Scientist: This site on dihydroneopterin aldolase from an unclassified Ferrovum sets exposed phenylalanines among acidic and basic side chains. How does a nanobody cover the greasy part while satisfying the charges around it?

The target sequence is MSHYTCTIEDLHATVHLGVHAFEKTGPQDILVNVTLTIPFQAMRKIKQLSDTVDYEPIRDFIQGWSKKEHVELIEHLLHDLVDFCFNDQRVAHVAASIKKTAVFSEVDGVGIGVSTTRSDWQHLQGAREIT

The starting nanobody is DVQLQESGGGLVQAGGSLRLSCAASGSIFRFSSMGWWRQAPGKEREFVARIFINGYTNLADSVKGRFTISIDSAENTLALQMNRLKPEDTAVYYCFARDGRDYWGQGTQVTVSS

The two are predicted to dock like this:
């Protein structure tokens, strides 16, 4: 099945993040990657520039994290990002990752990622409401 | 610990309007998103509207053009303006907020009479 991808690669953002004492003294830099998959038929109705896939709302969402109170778990940021990406009804699959860039000097970053379909994500959301 | 409290529900005639409000036990600007879901008798809870930290909003097709979601900065509340109400809008309306975890209010009843 034909599809388009829309990518944001290595978006820099700042956020108050982490469980360690040294992480709670100030914000830290992260790198965010997002790949959206959109079925080709969902793009058939593009008639003007405003109808194209727009990455700017996703950039603005991630940049808004600098206003958040301290977040202990990086998984929560990732979850919220994927949830926002699926708010565009044309999106069928999201792959996203978040990396902390200053944890170890010998690596470019450490973090987590997810790859999921819309239907799998909806199922997971239901499961999260159960303790 | 977050608590959400809805208000503004009630009985209204078809074609009328209601405004729901949701207050959190702290600043609502901590959340990545907030929104409204509803549940009619014998039905599953369904999405109504959502607003994200970046100001982006999304509404269910069934309420587009009739409902508006917003943040009331002066009151520090999430609001849902419901216009041109129909009997099928009758439901318990739940405030929802997300900040890595999901938080739900206890709900407020909206009843639209014909």
């Amino acid at each position: 099945m034909s599809h388009y991808t829309c990518t944001i690669e290595d978006l820099h953002a700042t956020v108050h993040l982490g469980v360690h004492a040294f992480e709670k003294t100030g914000p830290q830099d992260i790198l965010v990657n997002v790949t959206l998959t959109i079925p080709f038929q969902a793009m058939r109705k593009i008639k003007q520039l405003s109808d194209t896939v727009d990455y700017e709302p996703i950039r603005d969402f991630i940049q808004g994290w600098s206003k958040k109170e301290h977040v202990e778990l990086i998984e929560h940021l990732l979850h919220d990002l994927v949830d926002f990406c699926f708010n565009d009804q044309r999106v069928a699959h999201v792959a996203a990752s978040i990396k902390k860039t200053a944890v170890f000097s010998e690596v470019d970053g450490v973090g987590i990622g997810v790859s999921t379909t819309r239907s799998d994500w909806q199922h997971l959301q239901g499961a999260r409401e159960i303790t | 610990d977050v608590q959400l409290q809805e208000s503004g529900g009630g009985l209204v005639q078809a074609g009328g309007s209601l405004r729901l409000s949701c207050a959190a036990s702290g600043s609502i600007f901590r959340f990545s998103s907030m929104g409204w879901w509803r549940q009619a008798p014998g039905k599953e809870r369904e999405f109504v509207a959502r607003i994200f930290i970046n100001g982006y909003t999304n509404l269910a097709d069934s309420v587009k053009g009739r409902f508006t979601i917003s943040i009331d900065s002066a009151e520090n509340t999430l609001a849902l303006q419901m216009n041109r109400l129909k009997p099928e809008d009758t439901a318990v309306y739940y405030c929802f907020a997300r900040d890595g975890r999901d938080y739900w209010g206890q709900g407020t009843q909206v009843t639209v009479s014909s």

Colleague: We can compare each variant with the reference, the best design so far. All structures and outcomes here are computed, not measured. Numbering is sequential along each chain, with no antibody scheme.

Scientist: Weaker or stronger: the binder with Asn54Leu?

Colleague: Weaker, by prediction. In CDR2, Asn54 hydrogen-bonds to the backbone of target Pro57 and rests against Asp60, Phe61 and Phe84. The variant has no reliable pose, but leucine cannot make that bond, which may explain the loss.

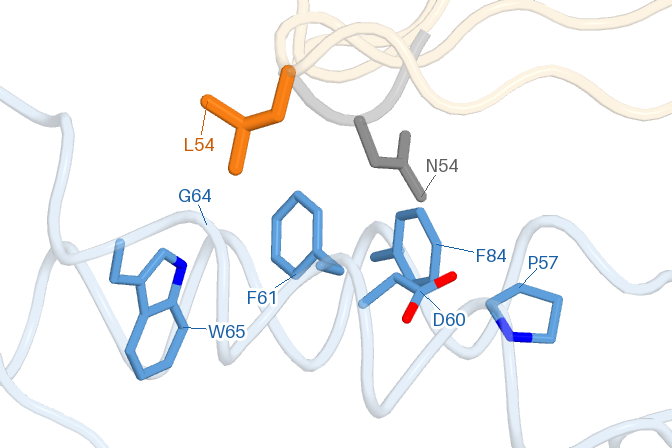
Asn54Leu near target Pro57, Asp60, Phe61 and Phe84, with the old side chain gray, the new one orange and target residues blue. Only one of the repeated predictions is pictured each time, with dashes for its possible hydrogen bonds; the text goes by what most predictions agree on, which may be fewer bonds.

Scientist: How does Arg50Phe with Gly100Trp alter the interaction?

Colleague: The predicted interaction is diminished. CDR2's Arg50 forms a salt bridge with target Asp83, and the backbone of CDR3's Gly100 bonds to target Asp80 and Arg128. The variant's placement is uncertain, and either the lost charge or the added bulk could be responsible.

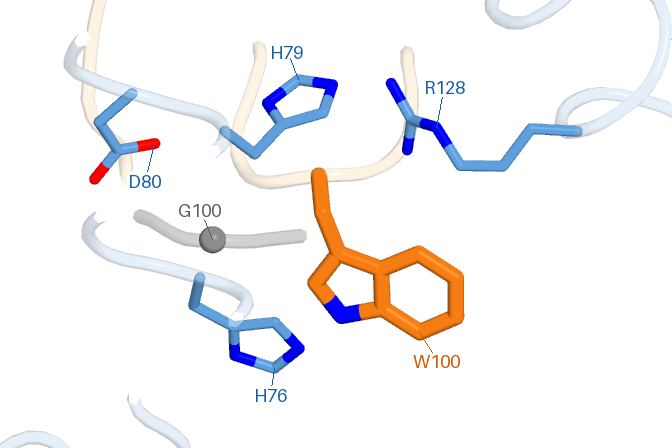
Gly100Trp near target His76, His79, Asp80 and Arg128.

Scientist: What is the impact of Arg98His with Arg101Glu?

Colleague: Predicted binding strength decreases. In CDR3, Arg98 pairs with target Asp83 and touches His79, while Arg101 lies against target His76. No dependable pose emerges. Making this loop more negative beside target aspartates is a plausible cost, though the mutations can't be separated.

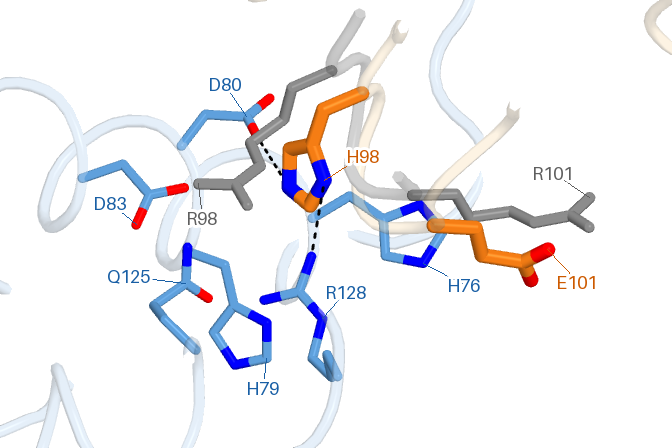
Arg98His and Arg101Glu near target His76, His79, Asp80, Asp83 and Arg128.

Scientist: Would Tyr56His help or hurt?

Colleague: Hurt, the prediction says. CDR2's Tyr56 leans on target Phe84. Histidine's smaller, more polar ring may cover that surface less well, but its contacts can't be assigned with confidence.

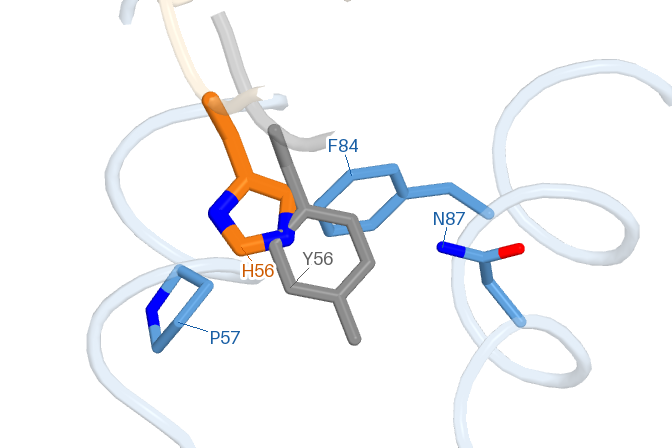
Tyr56His near target Pro57, Phe84 and Asn87.

Scientist: Does the Ile28Val variant bind more tightly than the reference?

Colleague: Yes, far more tightly in the prediction, so it becomes the reference. Neither side chain at this CDR1 position keeps steady contact with the target, but neighboring Phe29 now reaches target Lys67. Perhaps the loop settles differently; the contacts don't explain so large a gain.

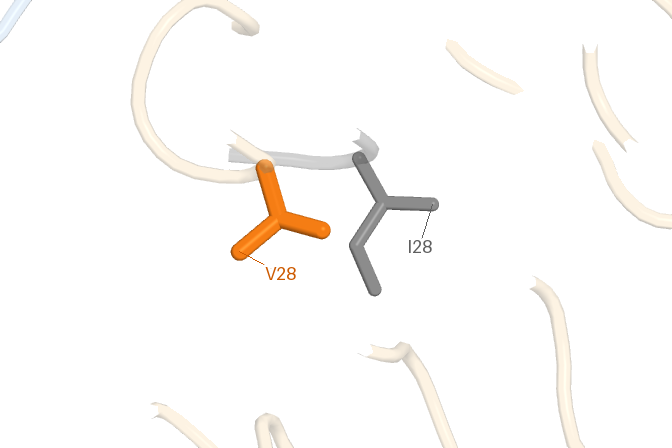
Ile28Val, with no target residue close enough to be drawn.

Scientist: Weaker or stronger with Asp99Glu?

Colleague: Much weaker, as modelled. CDR3's Asp99 forms a salt bridge with target Lys68, despite sitting near Asp80. Glutamate instead touches and hydrogen-bonds to target His76. The binder also loses Arg50's bridge to Asp83, Phe29's contact with Lys67 and Arg98's with His79. The charge is unchanged, so reach seems to matter.

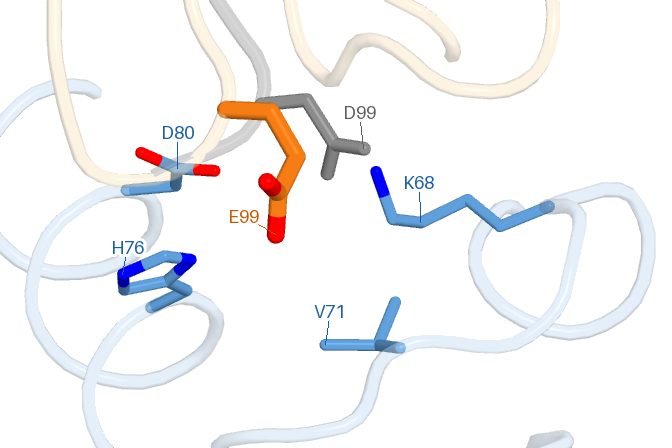
Asp99Glu near target Lys68, His76 and Asp80.

Scientist: How does Ile53Phe alter the interaction?

Colleague: It is greatly diminished in the prediction. CDR2's Ile53 touches target Phe61 and Lys68, and phenylalanine adds Gly64 and Trp65. Binder Phe52 and Tyr56 also gain contacts, but Ser32 comes off target Phe61, Phe29 leaves Lys67, and Arg50 loses its salt bridge. The ring may win its extra surface by displacing its neighbors.

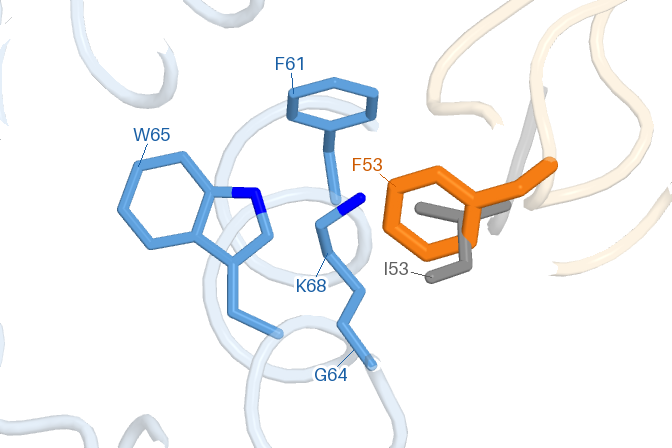
Ile53Phe near target Phe61, Gly64, Trp65 and Lys68.

Scientist: What is the impact of Phe52Leu?

Colleague: Predicted binding strength decreases sharply. CDR2's Phe52 sits against target Phe61, Phe84 and Asn87, whereas the leucine variant has no trustworthy pose. Leucine is still hydrophobic, but probably covers too little of those rings.

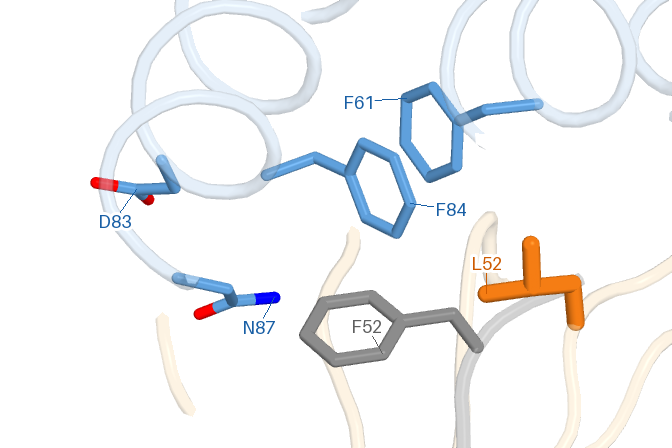
Phe52Leu near target Phe61, Asp83, Phe84 and Asn87.

Scientist: Would Phe52Trp help or hurt?

Colleague: It is predicted to help, and joins Val28 in the reference. Tryptophan keeps phenylalanine's partners and adds target Asp83, while binder Tyr56 gains Pro57. Arg50's bridge to Asp83 disappears, so that pairing looks expendable here. Together with the leucine result, this suggests the patch rewards a broad aromatic face.

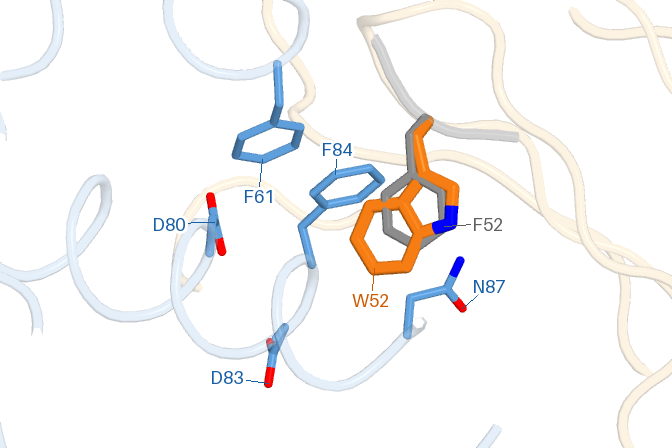
Phe52Trp near target Phe61, Asp83, Phe84 and Asn87.

Scientist: Does Gly26Met with Arg50Tyr bind more tightly than that reference?

Colleague: No, far less tightly, by prediction. CDR1's Gly26 only grazes target Glu69, and Arg50 now just brushes Asn87 and Thr131. Neither replacement makes steady contact. Around Glu69, binder Ser27 trades a backbone hydrogen bond for packing, Phe29 gains a backbone bond, and Arg30 loses its packing and salt bridge. Binder Asp99 gains a backbone bond to His76. CDR1 seems to rearrange, but neither mutation can be singled out.

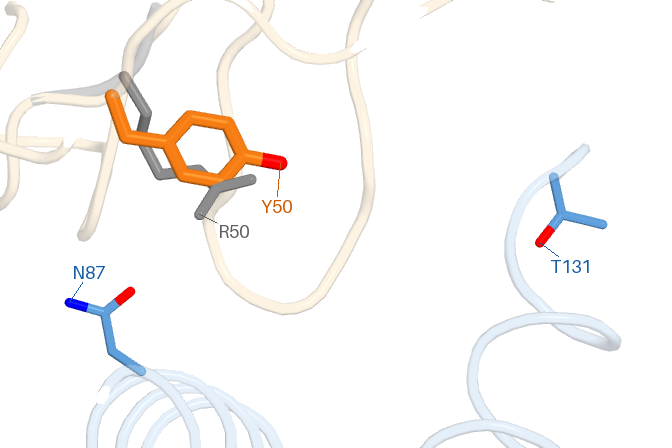
Arg50Tyr near target Asn87 and Thr131.

Scientist: Weaker or stronger with Gly100Met?

Colleague: Predicted to be much weaker. Methionine lies against target His76 and His79, but glycine's backbone bond to Asp80 is gone. In CDR1, Phe29 swaps its Lys67 contact for a backbone bond to Lys68, while Ser27 and Arg30 lose contacts with Glu69. A side chain here may keep CDR3 from approaching closely.

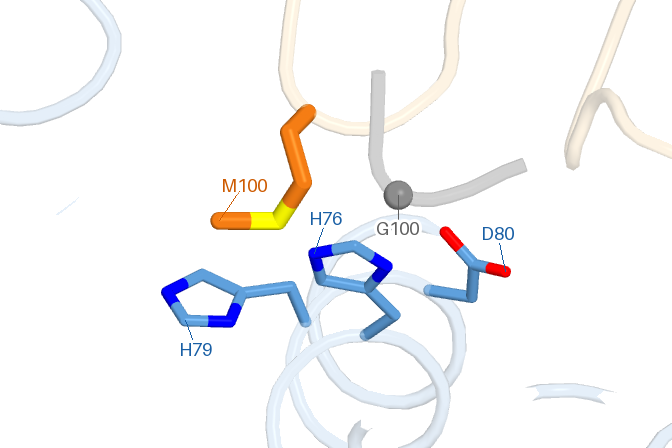
Gly100Met near target His76, His79 and Asp80.

Scientist: How does Asn58Gln alter the interaction?

Colleague: The computed interaction is diminished. Both amides at this CDR2 position hydrogen-bond to target Asn87, and glutamine adds packing. Binder Arg50 regains its bridge to Asp83 and Ile53 makes a backbone bond to Lys67, but Phe29 leaves Lys67 and Arg30 loses its bridge to Glu69. Those trades don't clearly account for the decline.

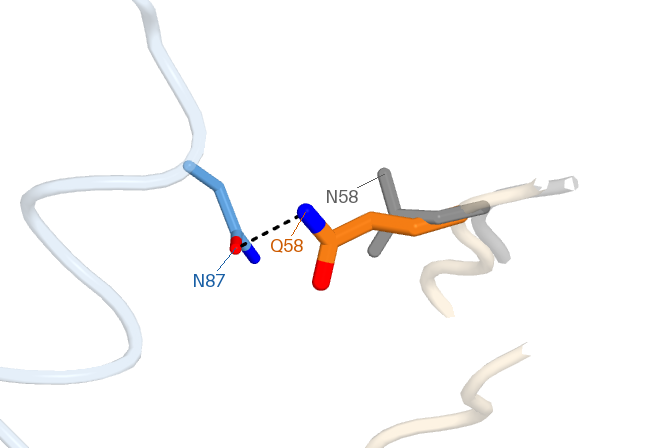
Asn58Gln beside target Asn87.

Scientist: What is the impact of Phe29Val with Arg30Glu?

Colleague: Predicted binding strength increases, and both mutations enter the reference. Valine only skims target Lys67, where phenylalanine made fuller contact. Glu30 keeps arginine's backbone bond to Lys68 and contact with Glu69, and now also lies against both lysines and bonds to Glu69's backbone. In exchange, the salt bridge to Glu69 becomes a meeting of like charges, binder Ser27 loses its bond there, and Ile53 leaves Lys68. The lysines may make an acid welcome, but the credit belongs to the pair.

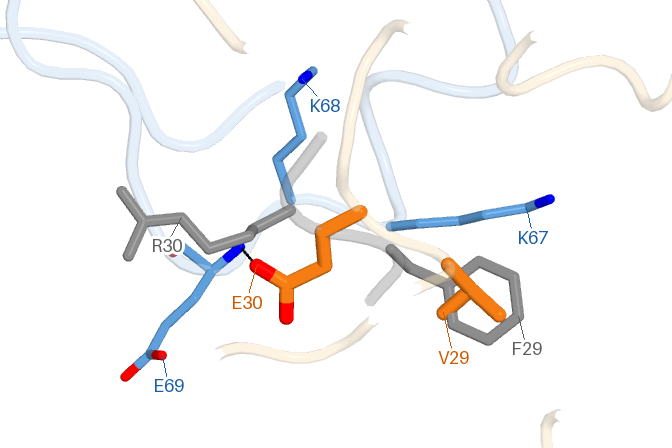
Arg30Glu and Phe29Val near target Lys67, Lys68 and Glu69.

Scientist: Would Asn54Tyr with Arg98Tyr help or hurt?

Colleague: Hurt badly, according to the prediction. They replace Asn54's amide, bonded to target Pro57, and Arg98's charge, paired with target Asp83. No convincing pose results. Either loss could matter, and position 54 may also lack room for a ring.

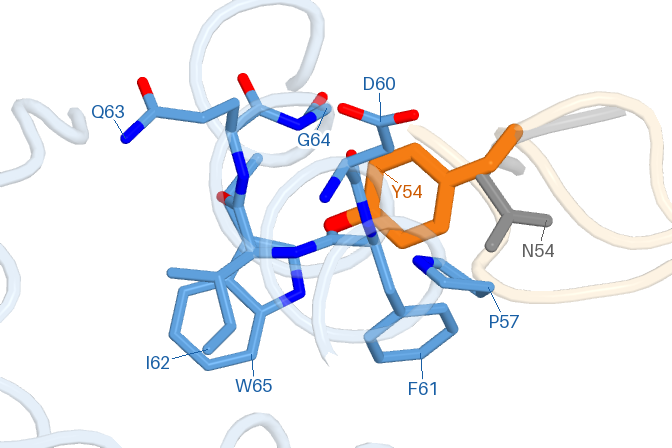
Asn54Tyr laid onto the earlier design's pose, near target Pro57, Asp60, Phe61 and Gly64.

Scientist: Does the Gly100Arg variant bind more tightly than the reference?

Colleague: No, it is expected to bind far less tightly. Glycine's backbone bonds to target Asp80 and Arg128, while the variant can't be placed reliably. Although arginine could in principle pair with Asp80, this result and methionine's suggest that space matters more than charge here.

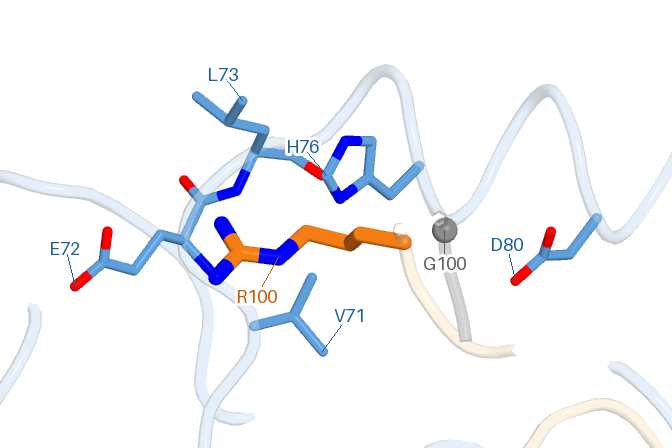
Gly100Arg laid onto the earlier design's pose, near target Val71, Glu72, Leu73, His76 and Asp80.

Scientist: Which design is best overall?

Colleague: The one carrying Ile28Val, Phe29Val, Arg30Glu and Phe52Trp. Its predicted binding is far better than the starting nanobody's, and its interface is modelled with confidence.

Its sequence is DVQLQESGGGLVQAGGSLRLSCAASGSVVEFSSMGWWRQAPGKEREFVARIWINGYTNLADSVKGRFTISIDSAENTLALQMNRLKPEDTAVYYCFARDGRDYWGQGTQVTVSS

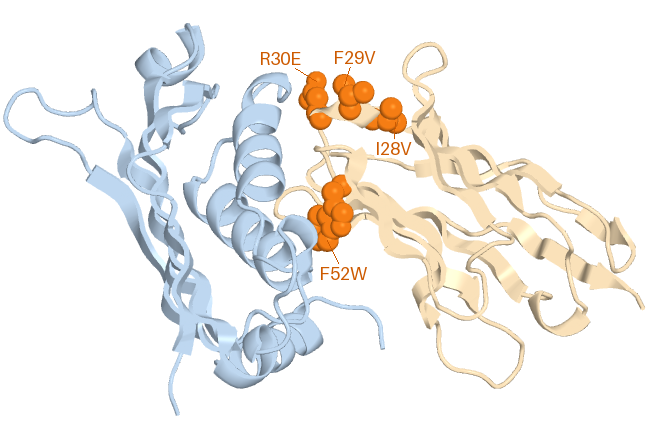
The final complex, with the target pale blue, the binder pale orange and side chains that differ from the start as orange spheres.

Scientist: So what does this target want from a binder?

Colleague: Over target Phe61 and Phe84, the predictions favor a broad aromatic at binder position 52, with tryptophan the best of those tried. Around it they favor Ile53, Tyr56, and the short amides Asn54 and Asn58, which bond to Pro57's backbone and Asn87. Along the target's Lys67 to Glu69 stretch, they favor Val28 and the Val29 and Glu30 pair.

In CDR3, they favor Asp99 reaching target Lys68 and glycine at 100, its backbone bonded to Asp80 and Arg128. Arg98's bridge to Asp83 looks worth keeping, though it is only mutated alongside other positions. Ser32's bonds to Lys68 and Asp80, and Asp102's bridge to Arg128, also support the modelled interface but go untested.

The predictions argue against bulk at 100, phenylalanine at 53, leucine at 52 or 54, and lengthening Asp99 or Asn58. An extra contact is a poor guide by itself, because it can cost others elsewhere in the interface.